Minibinder design against a Pseudomonas response regulator

The target is a response regulator from Pseudomonas, possibly just one domain of the protein. Its sequence: MNRVVIAEDEGLLVEMLTELFAEEGFVVTAFGTADEAWRHLKAQQSPPDLLFTDVKMPGRMDGLELADAFSALWPAIPVVISSGHVHSAEHPHSQTSFLAKPWSFDALSKVCRNVRASTS

The starting design was a 66-residue minibinder: MERYRDFDKDDSFMEDMFEAILELLRRRKGMSGDEGMIYRRIILNIFRELRRGYREARRREERRAQ

Predicted starting complex, target first:
């Protein structure tokens, strides 16, 4: 069973993503801020199979900072950054990709398939 | 040059409906009580119908590939 951590402050988007990821065989753990997500991720002995984060959220960290901190700790684990603005410029981590809102079902399904292929 | 003037309403429709969901989410912010709950229900119903349509389209493609 694959695991995804979601950082997203809009509860309805979390519900939607949870349904989408569940269809792909993922168990979701979600946080409304990057700060909460990071505290959880640091405390884990093993990483999730995927980190999915919005860019702007309440709190001290934003999603870009969360992605950087996570990738420094777990450089092989994919990160998807969900943005309302296309801002795919110059991200140094090869496992990080940007996904513009509104997300397409095809794009999310492809992300999940790639994760499953790498963990099987 | 003008060979591809076809329309693909399924892709455009899905994008338009996702944009509608995002707009409803923006309008729902700050709403409370019954109005907020009605908007939540509408948003989730639209999302679930879109998901159902997407799954049906994928099943048709898979059947053709067999």
């Amino acid at each position: 069973m694959n695991r995804v951590v979601i950082a997203e402050d809009e509860g309805l988007l979390v519900e939607m993503l949870t349904e989408l990821f569940a269809e792909e065989g993922f168990v979701v753990t979600a946080f409304g801020t990057a700060d909460e997500a990071w505290r959880h991720l640091k405390a884990q002995q093993s990483p999730p199979d995927l980190l999915f984060t919005d860019v702007k959220m309440p709190g001290r960290m934003d999603g870009l900072e969360l992605a950087d901190a996570f990738s420094a700790l777990w450089p092989a684990i994919p990160v998807v950054i969900s943005s309302g603005h296309v801002h795919s410029a110059e991200h140094p981590h090869s496992q990080t990709s940007f996904l513009a809102k509104p997300w397409s079902f095809d794009a999310l399904s492809k992300v999940c398939r790639n994760v499953r292929a790498s963990t099987s | 040059m003008e060979r591809y003037r076809d329309f693909d309403k399924d892709d455009s429709f899905m994008e338009d409906m996702f944009e509608a969901i995002l707009e409803l989410l923006r309008r729902r912010k700050g709403m409370s009580g019954d109005e907020g709950m009605i908007y939540r229900r509408i948003i989730l119903n639209i999302f679930r119908e879109l998901r159902r349509g997407y799954r049906e389209a994928r099943r048709r493609e898979e059947r053709r590939a067999q």

The site combined a helical stretch of the target, with hydrophobic L12, L13, M16 and L20 among acidic E15, E19, E23 and E24, and a loop from K101 to S104 leading into helical F105 and D106. The binder met it with helix 1, including F18, L22 and L25, and helix 2, including F47, R51 and Y54. All structures and binding outcomes here were computed rather than measured.

Substitutions always refer to the binder. Each variant was made from, and compared with, the running best, initially the starting design.

1. E15K+F18Y+Y54N decreased predicted affinity sharply. The variant could not be placed reliably on the target, so only the old contacts offered clues. Binder F18 had rested against target P102 and F105, while binder Y54 had touched target F105 and hydrogen-bonded to D106. A hydroxyl in the first spot and a short amide in the second may have disrupted this largely nonpolar contact. The charge reversal at binder 15, which had only grazed target P102, could not be assessed separately.

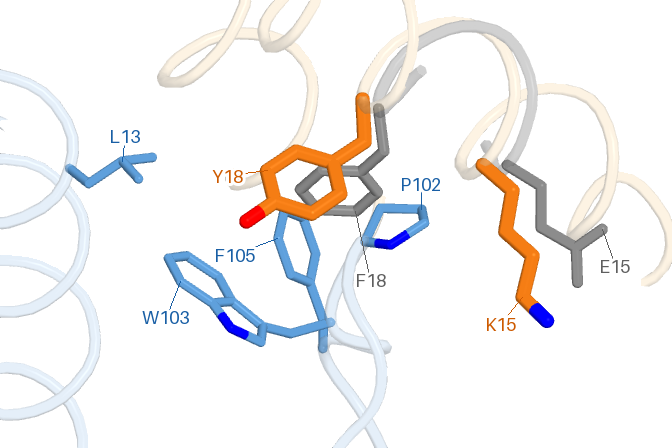
F18Y and E15K near target L13, P102, W103 and F105, with old side chains in gray, new ones in orange and target residues in blue. These views use one predicted model apiece and draw its polar contacts as dashes; the description keeps to bonds found in a majority of the models.

2. With E15I+R40I+F47M, predicted affinity fell steeply, and no dependable pose emerged. Binder F47 had occupied the middle of the site, against target M16, E19, L20 and F105, where flexible methionine may have been a poor replacement for a flat ring. Isoleucine at binder 40 also could not form the arginine's salt bridge to target E15.

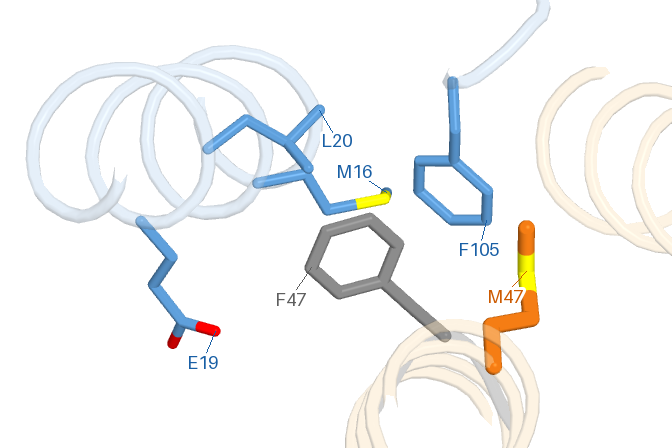
F47M with target M16, E19, L20 and F105, the variant laid onto the earlier design's pose.

3. R28Y+R40Y+R51A produced a large decrease in predicted affinity. Its placement was uncertain as well. Binder R28 and R40 had both lain against target L12, with R40 also pairing with target E15. Binder R51 had done two jobs, bridging to target E19 and E23 while lying along L20 and F105. Removing these positive charges from an acidic surface was a plausible cause.

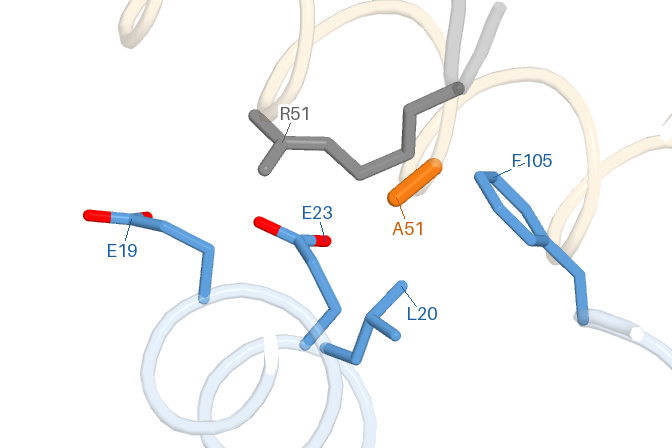
R51A with target E19, L20, E23 and F105.

4. Predicted affinity increased with L22F+S32K+R58K. Leucine at binder 22 had touched target K101 and P102; phenylalanine also reached L13 and W103, spanning helix and loop. Binder K58 formed a salt bridge with target D106, where the arginine had made no lasting contact. Either gain could have outweighed binder F18 losing touch with target P102. Binder 32, in a loop, stayed off the interface. This variant became the running best.

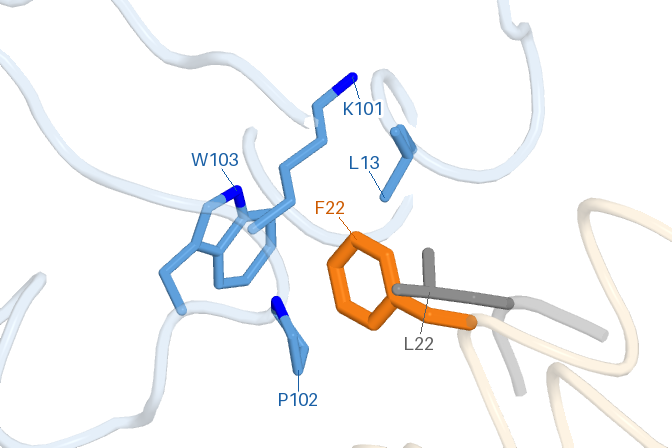
L22F with target L13, K101, P102 and W103.

5. E19N+L25V increased predicted affinity further and was carried forward. The contacts did not explain the gain: binder 19 drew back to a slight touch on target P102, and V25 kept target E10 and L12 but lost L13. Perhaps a smaller side chain sat more easily near the new F22, or shedding a negative charge helped against an acidic target.

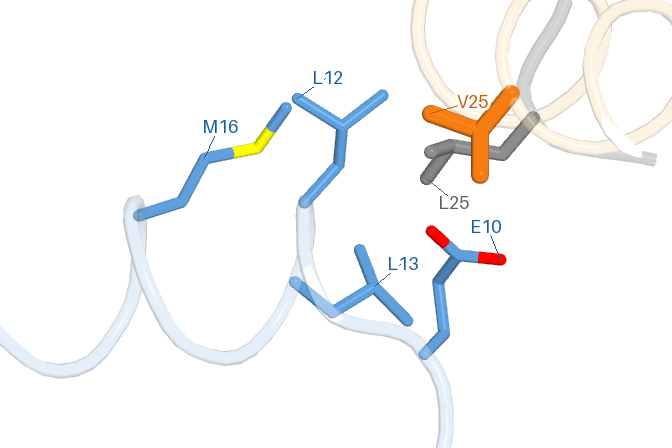
L25V with target E10, L12, L13 and M16.

6. D10K+N19A left predicted affinity essentially unchanged. Binder 10 had no stable contact with either charge, and alanine at binder 19 skimmed target P102 just as asparagine had, suggesting that the amide contributed little. Binder R51 settled against target E23 without evident benefit. The running best remained variant 5.

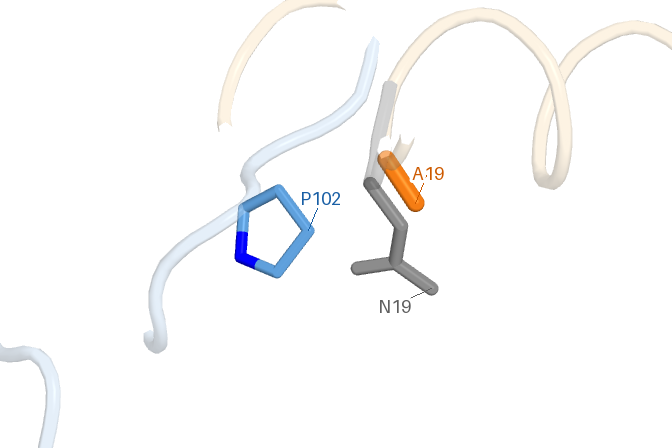
N19A with target P102.

7. For N19W+K29R+Y54I, predicted affinity decreased greatly. Binder W19 made fuller contact with target P102, and R29 gained a salt bridge to target E10. However, binder I54 kept only target F105, losing the tyrosine's contact and hydrogen bond with D106. Binder R28 also left target L12, and binder L50 left F105. The gains at the edge apparently could not offset the thinner coverage elsewhere.

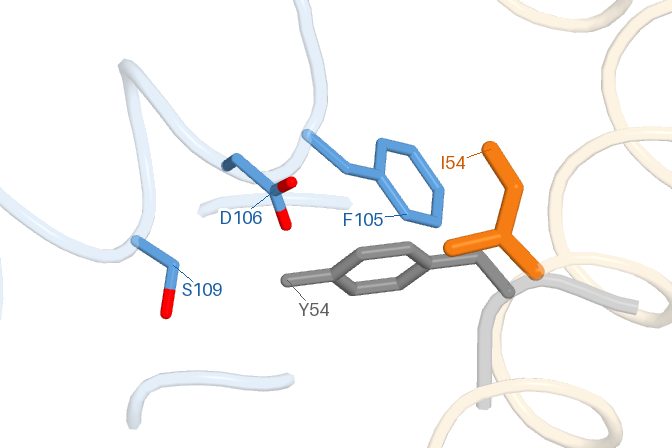
Y54I with target F105, D106 and S109.

8. A large drop in predicted affinity followed E2T+N19I+R28Y+K29L. Binder I19 and L29 sat more closely against target P102 and E10, respectively, Y28 still touched target L12, and residue 2 remained clear. Meanwhile binder V25 lost target E10, and binder E15 moved against target S104, close to the like-charged D106. That repulsion, together with the loss of positive charge at binder 28 and 29, may have been responsible.

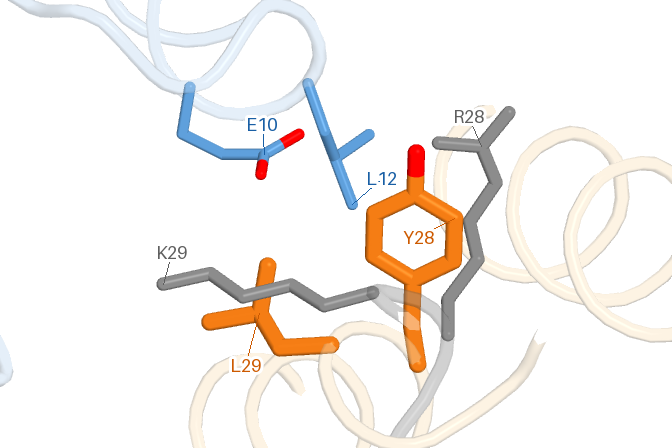
R28Y and K29L with target E10 and L12.

9. M1Q+F18Y+Y54E decreased predicted affinity by a wide margin. Binder F18 had by now been touching target P102, W103 and F105; tyrosine shifted to S104 and F105. Glutamate at binder 54 retained target F105 but lost the hydrogen bond to D106, an unfavorable neighbor for another acid. Binder residue 1 made no contact. As in variant 1, positions 18 and 54 changed together, so their effects could not be separated.

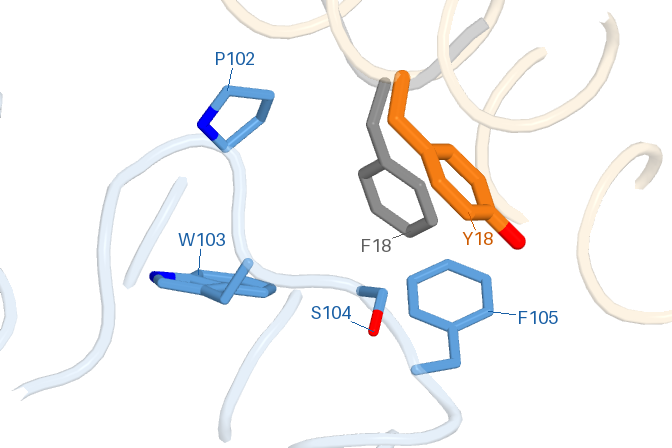
F18Y with target P102, W103, S104 and F105.

10. Predicted affinity decreased heavily with M14L+K29L. The model found no trustworthy pose. Binder M14 had been touching target F105, which shorter, branched leucine may have fitted less well. Binder K29 had only brushed target E10, though its charge may have mattered at a distance. These modest contacts did not fully explain so large a loss.

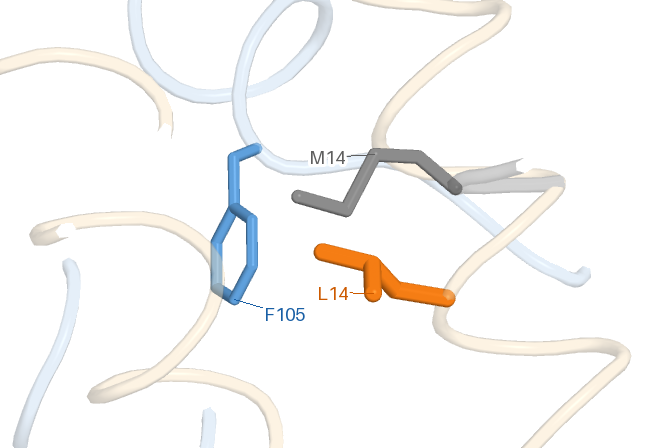
M14L with target F105, the variant laid onto the earlier design's pose.

11. V25A+F47L+L50V also brought a major decrease in predicted affinity. No pose could be assigned with confidence. Each substitution shrank a hydrophobic binder side chain: V25 had covered target E10 and L12, F47 the central patch around target M16 and L20, and L50 target F105. Together they probably left too little bulk to fill the interface.

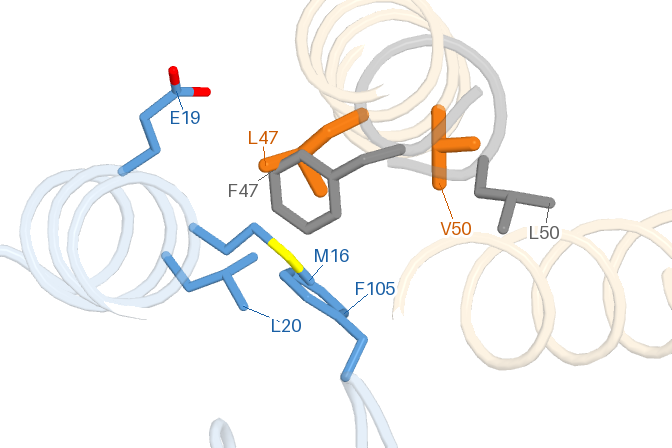
F47L and L50V with target M16, E19, L20 and F105.

12. E2D+F22Q+Y54W+R55Y increased predicted affinity. Binder W54 lost the tyrosine's hydrogen bond but covered target F105, D106 and S109, suggesting that a broad ring mattered more here than the hydroxyl. Binder Y55 gave up a salt bridge to target E23, yet lay against E23 and E24 and hydrogen-bonded to E24. Binder Q22 lost target L13 and K101 but hydrogen-bonded to the W103 backbone, while residue 2 stayed remote. Elsewhere, binder E15 met target S104 and F105, bonding to the latter's backbone, as binder R28 and F47 lost target L12 and L20, respectively. All four substitutions entered the running best, with their individual contributions unresolved.

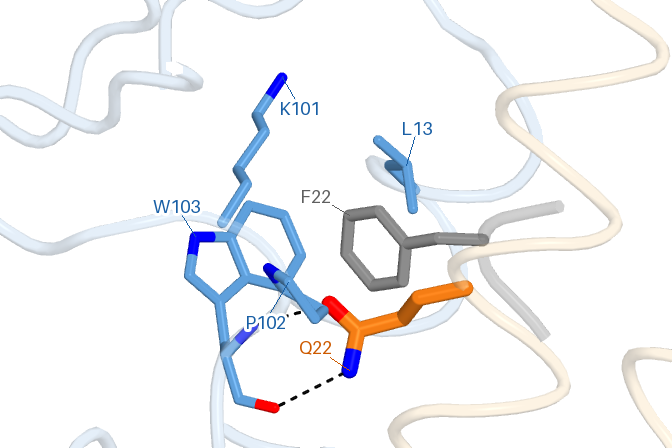
F22Q with target L13, K101, P102 and W103.

13. Predicted affinity rose again with F18L+N19A+Q22F. The restored binder F22 gave up the backbone hydrogen bond and regained target L13 and K101. Binder L18 kept target S104 and F105 while releasing W103 and L108, and A19 only grazed target P102. Binder E15 lost its contacts, but R28 returned to target L12 and F47 to target E19 and L20. The smaller residue 18 may have let the binder sit closer to the target helix. This became the running best.

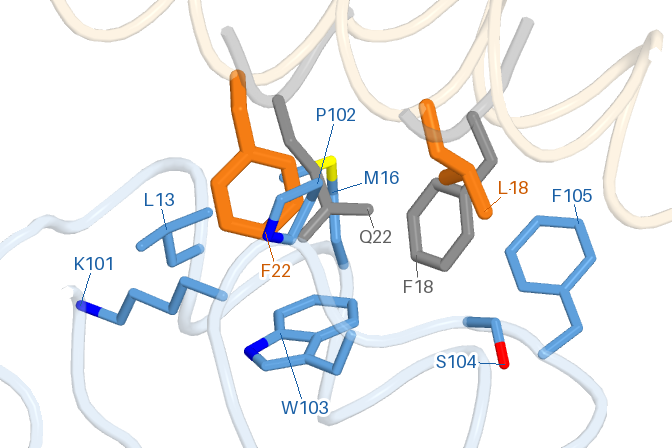
F18L and Q22F with target L13, M16, K101, P102, W103, S104 and F105.

14. L18F+R28Q+F47V+L50F decreased predicted affinity markedly. Binder F18 added target M16 and W103, while Q28 and F50 kept their respective partners, target L12 and F105. Binder V47, however, held only target M16, losing E19, L20 and F105. Binder R40 lost its salt bridge to target E15, and R51 no longer lay snugly against target E19 and E23. Larger rings nearby seemingly could not replace the one at 47.

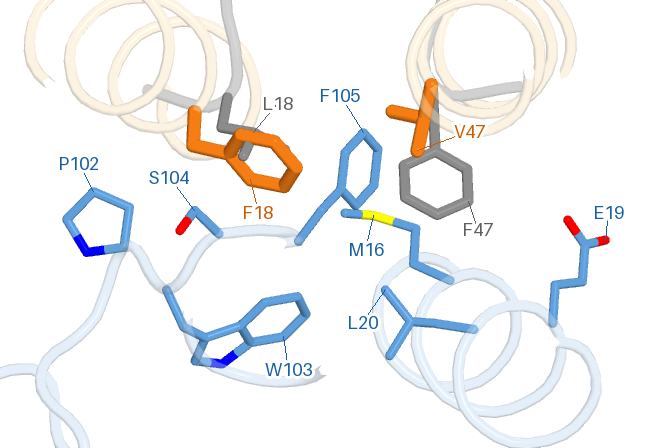
L18F and F47V with target M16, E19, L20, P102, W103, S104 and F105.

15. With M14A+E15N+K29M, predicted affinity was far lower. The contacts gave little warning: binder A14 still touched target F105, N15 gained target S104 and a hydrogen bond to the F105 backbone, and L18 gained target W103. Binder M29 loosened the lysine's contact with target E10. Losing that charge or the bulk of M14 may have been costly; variant 10 had altered both positions too.

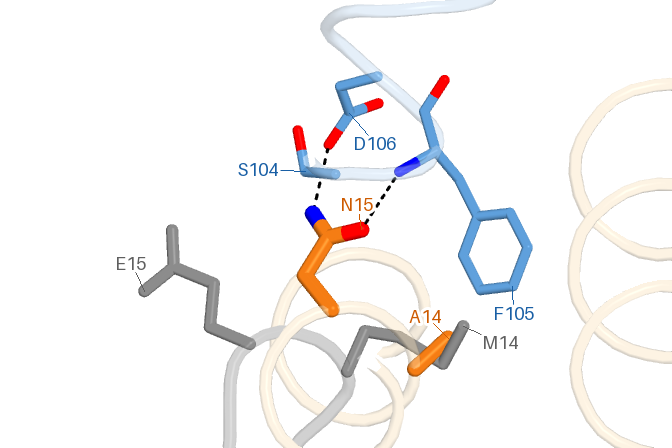
E15N and M14A with target S104, F105 and D106.

16. F22W+L44Q+R48H led to a large decrease in predicted affinity. Binder W22 reached the same target residues as phenylalanine, so its extra bulk added no partner. Binder Q44 traded close contact with target L12 and E15 for a hydrogen bond to E15. Binder H48 replaced salt bridges to target E15 and E19 with a hydrogen bond to E19. These hydrogen bonds were probably poor compensation for the lost hydrophobic cover and charge pairing.

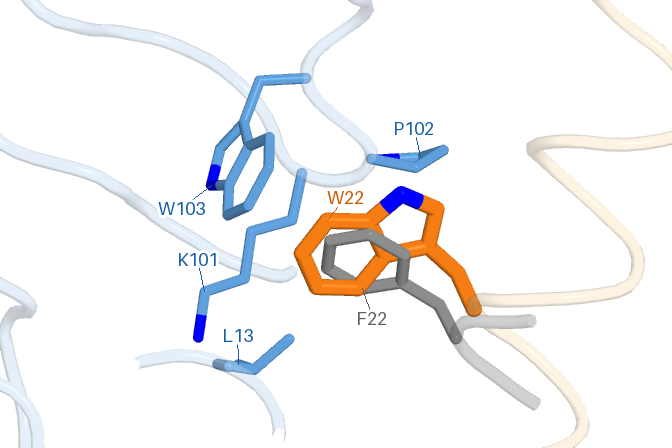
F22W with target L13, K101, P102 and W103.

Variant 13 was the overall best, with a confidently modelled interface and a large increase in predicted affinity over the start. It carried E2D+F18L+E19A+L22F+L25V+S32K+Y54W+R55Y+R58K. Its sequence: MDRYRDFDKDDSFMEDMLAAIFELVRRRKGMKGDEGMIYRRIILNIFRELRRGWYEAKRREERRAQ

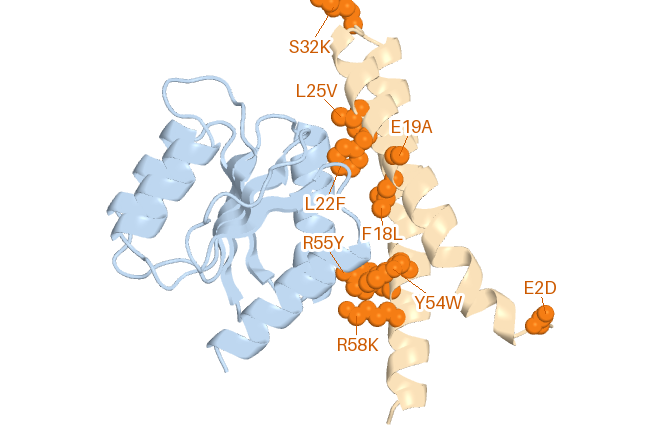
The final complex, with the target in pale blue, the binder in pale orange and side chains that differ from the start as orange spheres.

Because substitutions came in groups, the preferences at single positions are inferences. The predictions favor a hydrophobic center, with binder F47 over target M16, L20 and F105, and binder M14, L18, L50 and W54 also surrounding F105. Phenylalanine suits binder 22, between target L13 and the loop, although glutamine was tolerated. Binder I21 covers target M16, while V25, I43 and L44 provide aliphatic cover for target L12.

Along the acidic rim, the predictions favor arginines at binder 40, 48 and 51, paired with target E15, E19 and E23, and retaining binder R28 and K29 near target L12 and E10. Binder Y55 and K58 engage target E24, though K58 also lies near the like-charged target R113.

The predictions argue against smaller, nonaromatic residues at binder 47 or 54, tyrosine at 18, bulky hydrophobic residues at 19, replacing M14, and stripping the charges from 40, 48 and 51. New contacts at the edge tended not to raise predicted affinity when central coverage or rim charges were lost.